# Reading the interface of a helical minibinder

The starting design is a 74-residue minibinder that rests its first, third and fourth helices against its target, a STAS/SEC14 domain-containing protein.

Target: MFKYRYAIEYKADFNEVILDLGIDSSLKNGYLITNSLGSDIFGDSATIQEEVGKLIELLKGKIKLYEGGGNVNLIRSDKFFTNFEDIFAEDDEENRTCEIEKVEYVKILLLWAKENFKYKSQRGVIMKEEAEGALDWIKKIHIEICEIERQQVEW

Starting design: SALERYLERRRRAYELVEEVARAFERFDEDGQDRFLERLLERVPDKYVIAEAVAIAAHRLGDEEAAELFRRIAR

Computed backbone of the complex, before any changes:
Amino acid sequence: MFKYRYAIEYKADFNEVILDLGIDSSLKNGYLITNSLGSDIFGDSATIQEEVGKLIELLKGKIKLYEGGGNVNLIRSDKFFTNFEDIFAEDDEENRTCEIEKVEYVKILLLWAKENFKYKSQRGVIMKEEAEGALDWIKKIHIEICEIERQQVEW
Amino acid sequence: SALERYLERRRRAYELVEEVARAFERFDEDGQDRFLERLLERVPDKYVIAEAVAIAAHRLGDEEAAELFRRIAR
């Protein structure tokens, strides 16, 4: 399903899930995405739906460019890729970007959101009904992503 | 490791969130500018402050506050 290696850490101090994408250099500079999740993209349902919705519009060709983030990384999505660029990087910064396929970025957003909603519900930070509604939405998006991937295969 | 550095920055950022949130509720834009400048002198780590500001601004529903720090840090 998701193409790159990851680990999940549950942090009670933050009532959040941390998704470590820097494991074994599976994704070059994948830690930049880790840095964005929770700082550039918040884990509430409204924020996740907005971000995913824009990425779906890009994948369908309804829009050509999307820019997001801006707190610790600049996040720019175009034809095939989403790029994460460290805002505070300076002279050595050819190594301070991470590029990932848009479909894989949506998959990571859905994974992170799902784990966050489950964890926050278990922690009592959000109501179970809110978590269930968000999880149902995530299932619908998974189906849509599968359809988009099928359409991107030749034919 | 990069994850350990990230977790340490996030812990430090969370220690600042309440102070930042109170400052943003209390001060106008000029006062917020001065607050952030003084905070950067006390905590000379732009990543920690950016994270704290982002979290505080999100809690307050004030996305303009997050943009303010980016202008000051540049």

Every verdict on binding here, like every structure, comes from prediction rather than measurement.

On binder helix 1, Tyr6 and Leu7 cover target Ile18, while Arg10 pairs with target Glu16. On helix 3, Glu51 and His58 hydrogen-bond to target Ser39 and Asp44, respectively. Binder Lys46, Tyr47 and Ala50 join Phe69 of helix 4 around target Phe88. Each trial mutates the working design, the best so far, and is judged against it.

## Trial 1

Problem: What happens with L3Y and I55V?

Solution: They are predicted to destabilize the complex strongly. Binder Leu3 lies against target Asp20, and Ile55 grazes target Phe42. The variant cannot be placed reliably, and these modest contacts do not explain so large a loss.

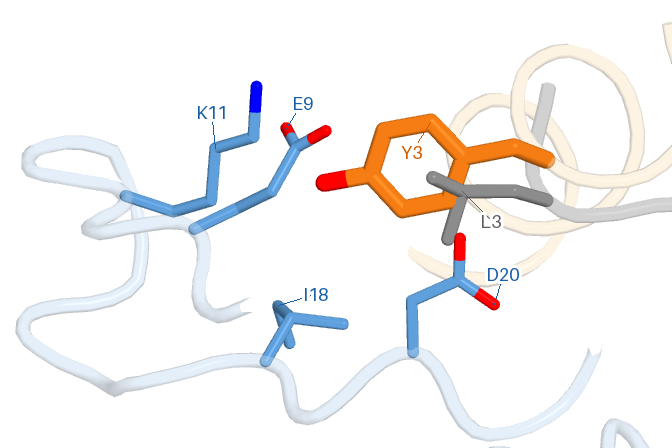
L3Y overlaid on the earlier pose near target Ile18 and Asp20, with the old side chain gray, the new orange and target residues blue. Here and below, any dashes link polar atoms that lie close in one sampled model; the description keeps to bonds found in a majority of the models.

## Trial 2

Problem: How do A54K and I55F fare?

Solution: The prediction is a destabilized complex. Binder Ala54 sits against target Asn71. Enlarging it and its neighbor may crowd helix 3, though there is no dependable pose to confirm this.

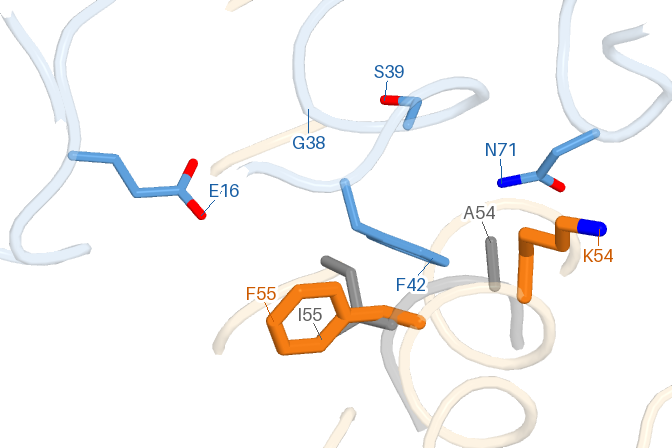
A54K and I55F near target Phe42 and Asn71.

## Trial 3

Problem: What about the smaller side chains of E51D and I55T?

Solution: Strong destabilization is predicted, with the binder's position uncertain. Aspartate keeps the charge of binder Glu51 but may fall short of target Ser39, while threonine offers target Phe42 less nonpolar surface.

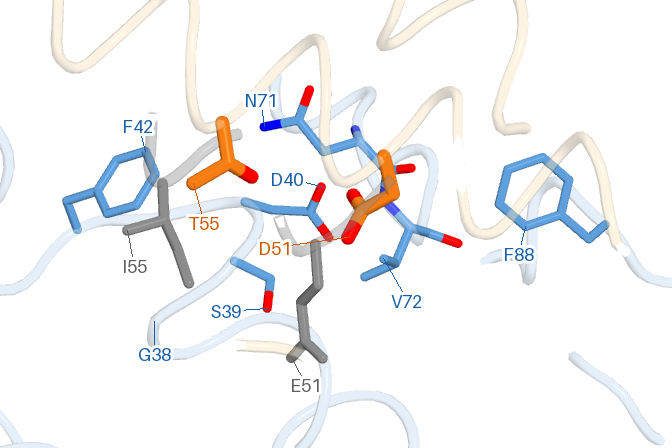
E51D and I55T overlaid on the earlier pose near target Ser39 and Phe42.

## Trial 4

Problem: What follows from L7D and R10A?

Solution: The complex is predicted to be far less stable, and no clear pose emerges. Alanine cannot reproduce Arg10's salt bridge to target Glu16 or its hydrogen bonds to target Ser39 and the Gly38 backbone. Aspartate also puts charge where Leu7 meets target Lys11 and Ile18.

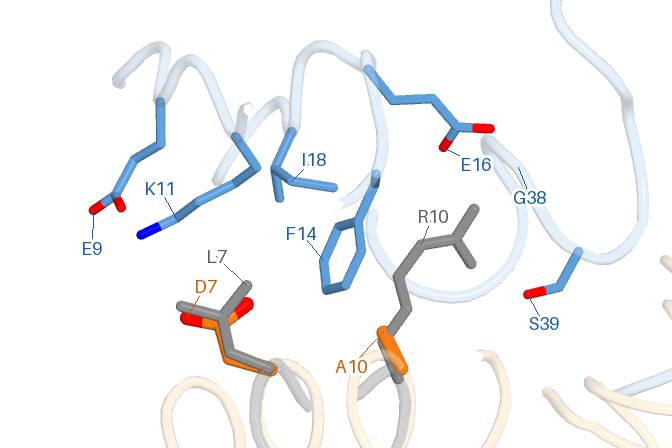
L7D and R10A overlaid on the earlier pose near target Lys11, Glu16 and Ile18.

## Trial 5

Problem: Where do Y6N and E51H lead?

Solution: They are predicted to destabilize the complex severely, leaving its geometry unresolved. Asparagine probably cannot cover target Ile18, Thr34 and Asn35 as Tyr6's ring does, and histidine may disturb the hydrogen bond to target Ser39.

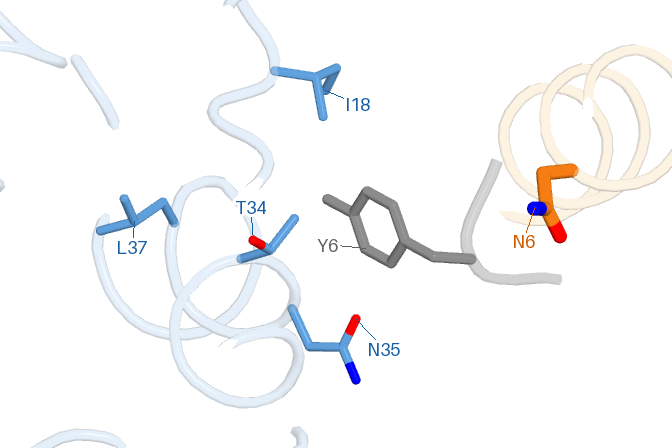
Y6N overlaid on the earlier pose near target Ile18, Thr34 and Asn35.

## Trial 6

Problem: What do Y47I and R74Q do?

Solution: A large destabilization is predicted, without a trustworthy pose. Binder Tyr47 hydrogen-bonds to target Asp86 and leans on target Phe88; isoleucine has neither its hydroxyl nor its ring. Arg74 only brushes target Ile87, making the tyrosine the likelier loss.

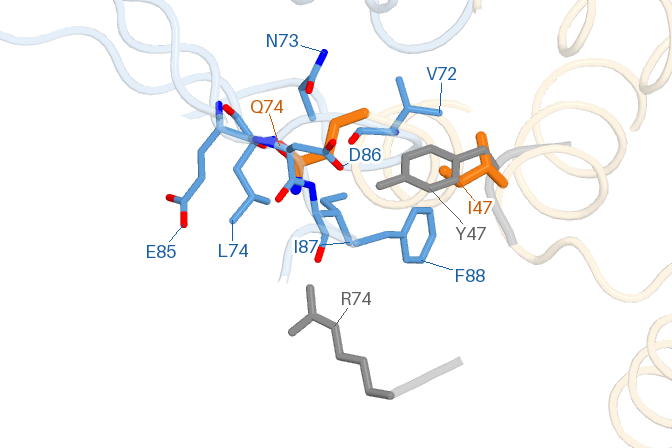
Y47I and R74Q overlaid on the earlier pose near target Asp86, Ile87 and Phe88.

## Trial 7

Problem: And L3A with Y47R?

Solution: This pair is also predicted to destabilize the complex greatly. Arginine could in principle pair with target Asp86, but no convincing arrangement appears. It may replace the ring against target Phe88 poorly, while alanine has less reach toward target Asp20.

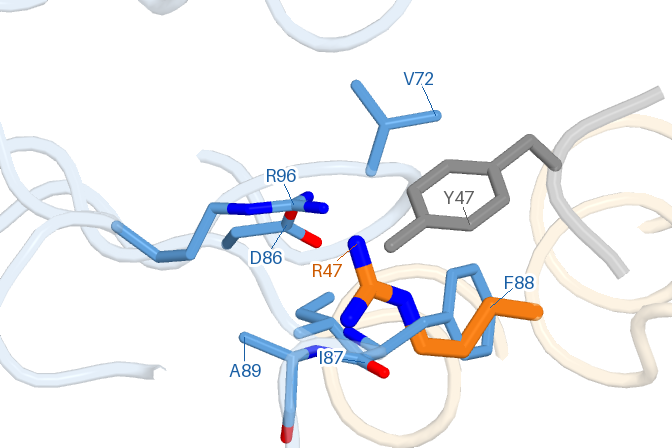
Y47R overlaid on the earlier pose near target Asp86 and Phe88.

## Trial 8

Problem: What should we expect of R10E and A54L?

Solution: Predicted stability drops steeply. The pose is uncertain, but glutamate would face target Glu16 with a like charge, turning attraction into repulsion, and leucine may crowd target Asn71.

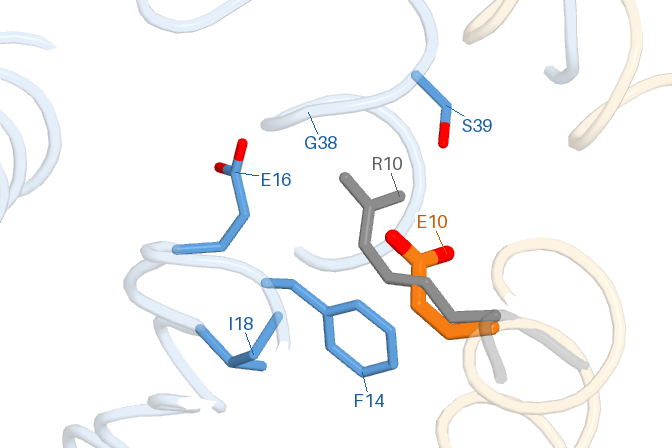
R10E near target Phe14, Glu16 and Ser39.

## Trial 9

Problem: How does the complex respond to R10I and Y14W?

Solution: It is predicted to be heavily destabilized, with no settled pose. Both original residues touch target Phe14. Nonpolar replacements might suit that ring, but isoleucine cannot form a salt bridge with target Glu16.

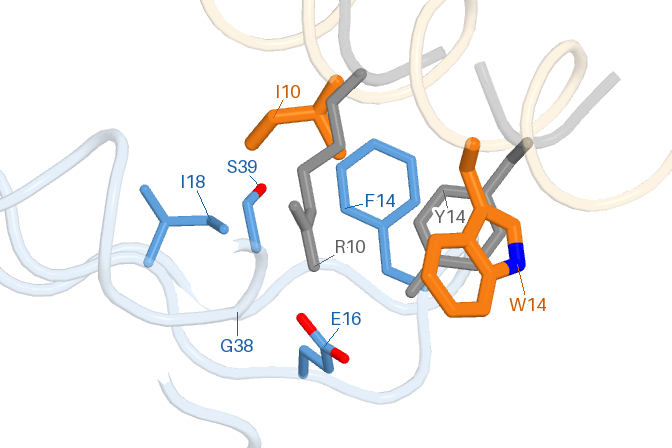
R10I and Y14W overlaid on the earlier pose near target Phe14 and Glu16.

## Trial 10

Problem: What comes of R10K and E63R?

Solution: They are predicted to stabilize the complex, and both enter the working design. Lys10 keeps arginine's contacts with target Phe14, Glu16 and the Gly38 backbone, giving up target Ser39. Binder position 63, previously without a steady partner, now forms a salt bridge with target Glu50. Elsewhere, binder Tyr47 gains contact with target Val72, and Arg11 loses its bridge to target Asp13. The new charge pair plausibly helps, but neither mutation is tested alone.

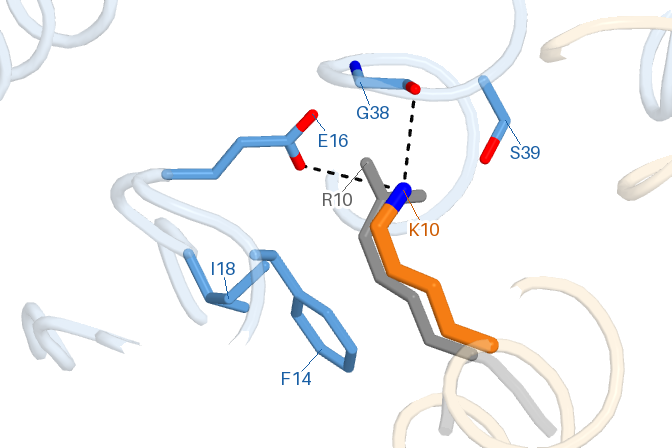
R10K near target Phe14, Glu16 and Gly38.

## Trial 11

Problem: What is the effect of K46I and E51W?

Solution: They are predicted to destabilize the complex. Ile46 still meets target Phe88, and Trp51 keeps the hydrogen bond to target Ser39 while reaching target Asn35 and Val72. However, binder Lys10 loses target Gly38 and Tyr47 loses target Val72, suggesting that the added contacts come at the expense of existing ones.

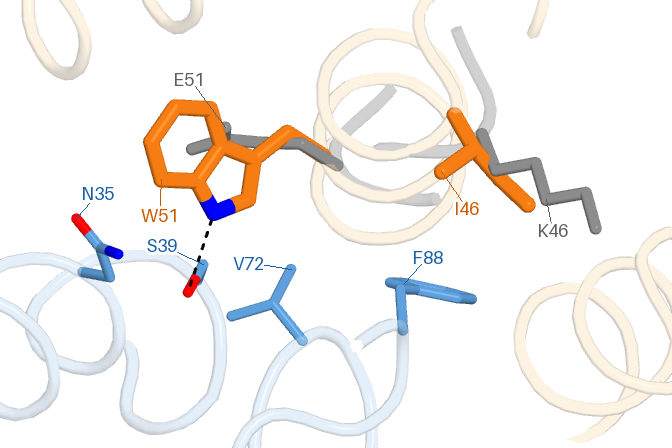
K46I and E51W near target Ser39, Val72 and Phe88.

## Trial 12

Problem: How do Y6F and H58G turn out?

Solution: Severe destabilization is predicted, and the binder has no reliable placement. Phenylalanine lacks the hydroxyl of Tyr6, which in this working design hydrogen-bonds to target Ser39. Glycine removes the side chain meeting target Phe42 and Asp44, and may also loosen helix 3.

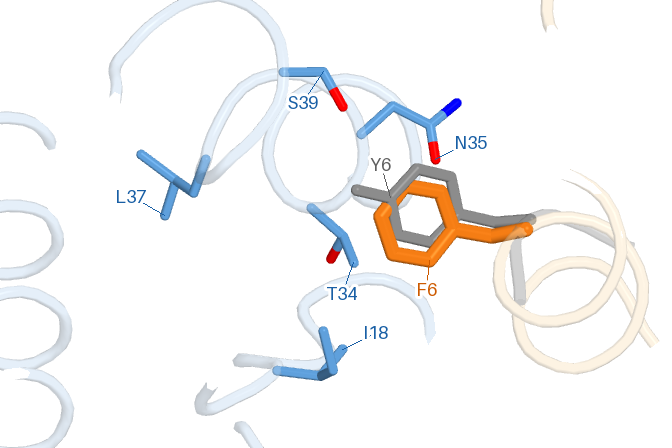
Y6F near target Ile18, Asn35 and Ser39.

## Trial 13

Problem: What about K10H and A54M?

Solution: The modelled complex is much less stable, its pose doubtful. Histidine is shorter than lysine and mostly neutral, so it probably serves target Glu16 poorly. Methionine may be too bulky beside target Asn71.

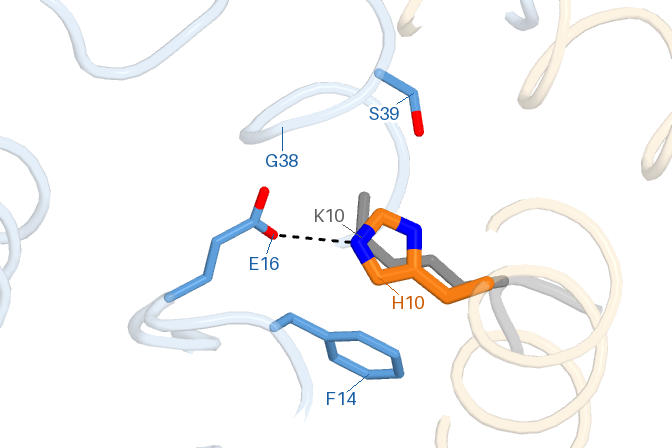
K10H near target Phe14, Glu16 and Gly38.

## Trial 14

Problem: What if Y6F comes with A2H?

Solution: Together they are predicted to stabilize the complex, and both are carried forward. His2 rests on target Tyr31, as alanine did. Phe6 gives up the hydrogen bond to target Ser39, keeps target Ile18 and Asn35, and adds target Thr34. The hydroxyl thus seems dispensable, which points to H58G as the likelier trouble in trial 12.

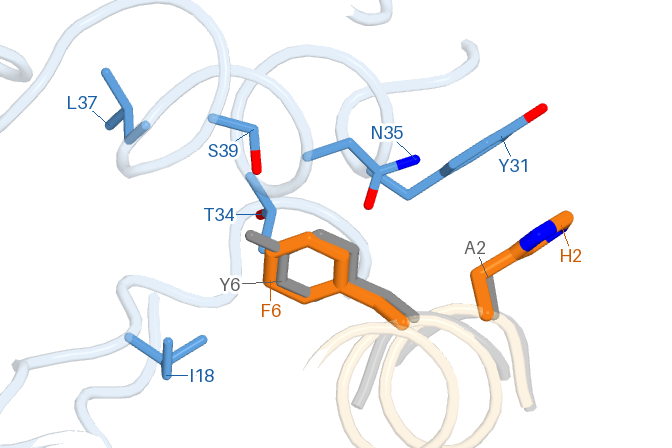
A2H and Y6F near target Ile18, Tyr31 and Thr34.

## Trial 15

Problem: Where do H2W and A54K take us?

Solution: They are predicted to destabilize the complex sharply. Trp2 extends from target Tyr31 to Thr34 and Asn35, and Lys54 touches target Phe42 as well as Asn71. Yet binder Leu3, Leu7 and Lys10 lose target Asp20, Ile18 and Gly38, respectively. The added bulk may be levering helix 1 out of place.

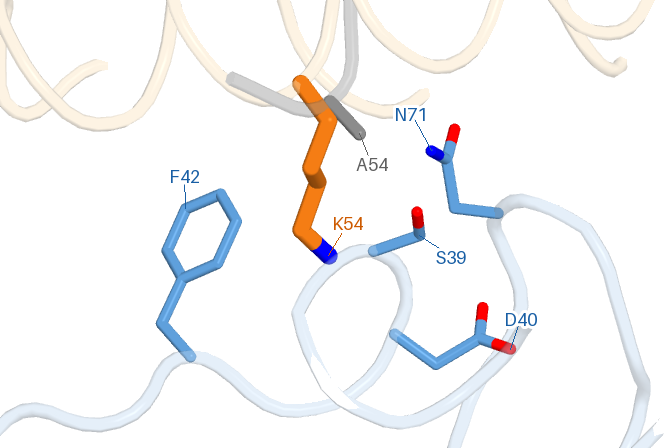
A54K near target Phe42 and Asn71.

## Trial 16

Problem: What happens when L3Y accompanies E51M?

Solution: Predicted stability is about unchanged, so neither is kept. Tyr3 hydrogen-bonds to target Glu9 and adds contact with target Ile18 and Thr34. Meanwhile Met51 forfeits the hydrogen bond to target Ser39, Leu7 leaves target Lys11 and Ile18, and Lys10 releases target Gly38. Gains and losses appear to cancel.

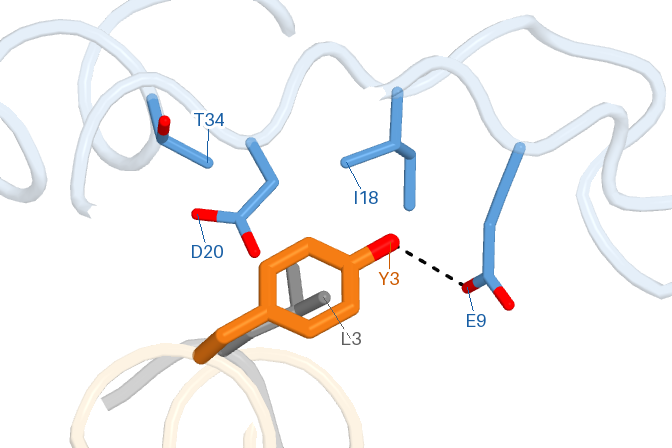
L3Y near target Glu9, Ile18, Asp20 and Thr34.

## Trial 17

Problem: What do two lysines, L7K and E51K, bring?

Solution: The prediction is a greatly destabilized complex in a different pose. Lys51 still hydrogen-bonds to target Ser39, but Lys7 finds no lasting contact. Where leucine lay against target Lys11 and Ile18, a positive charge may be repelled.

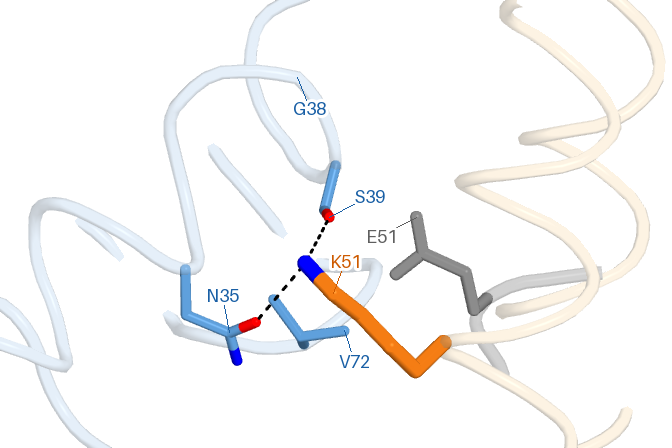
E51K near target Asn35, Ser39 and Val72.

## Trial 18

Problem: How does E51M fare with H2R?

Solution: The pair is predicted to leave stability much as it is, and the working design stays. Arg2 adds a hydrogen bond to target Tyr31, and Ile55 settles against target Phe42. These may offset Met51, which only skims target Ser39 and Val72.

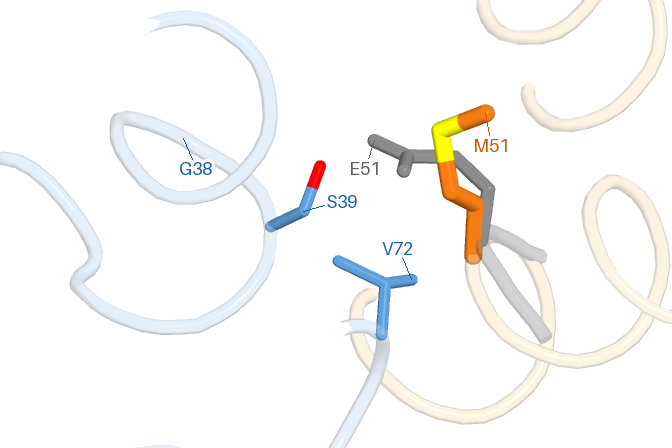
E51M near target Ser39 and Val72.

## Trial 19

Problem: What results from the charge reversals D33R and R71E?

Solution: They are predicted to stabilize the complex, and both are kept. Neither position 33 on binder helix 2 nor 71 on helix 4 touches the target steadily, before or after, so contacts do not explain the gain. Longer-range electrostatics or an effect on the binder's fold is possible.

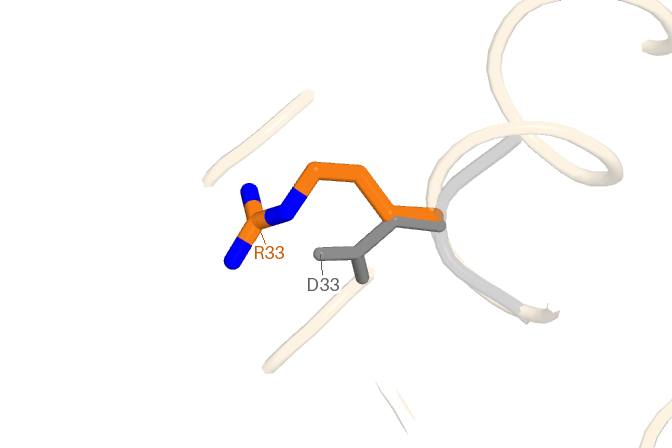
D33R, with no target residue close enough to draw.

## What this target wants

The best design carries A2H, Y6F, R10K, D33R, E63R and R71E. Its interface is confidently modelled, and its complex is predicted to be far more stable than the starting one.

Final design: SHLERFLERKRRAYELVEEVARAFERFDEDGQRRFLERLLERVPDKYVIAEAVAIAAHRLGDREAAELFREIAR

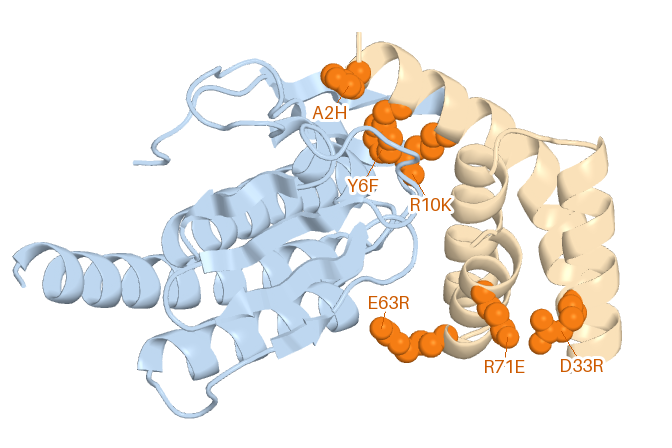
The final complex, with the target pale blue, the binder pale orange and mutated side chains as orange spheres.

On binder helix 1, the predictions favor lysine or arginine at 10 for target Glu16, an aromatic ring at 6 over target Ile18, and leucine rather than a charge at 7. On helix 3, they favor Tyr47 against target Asp86 and Phe88, a small residue at 54 beside target Asn71, and His58 by target Phe42 and Asp44. Arginine at 63 can add a bridge to target Glu50. Binder position 51 accommodates glutamate or methionine, so its hydrogen bond seems negotiable.

The predictions disfavor losing the positive charge at 10, removing the rings at 6, 47 or 58, and adding bulk that wins new contacts while displacing old ones. Because every mutation comes paired with another, each of these preferences remains an inference.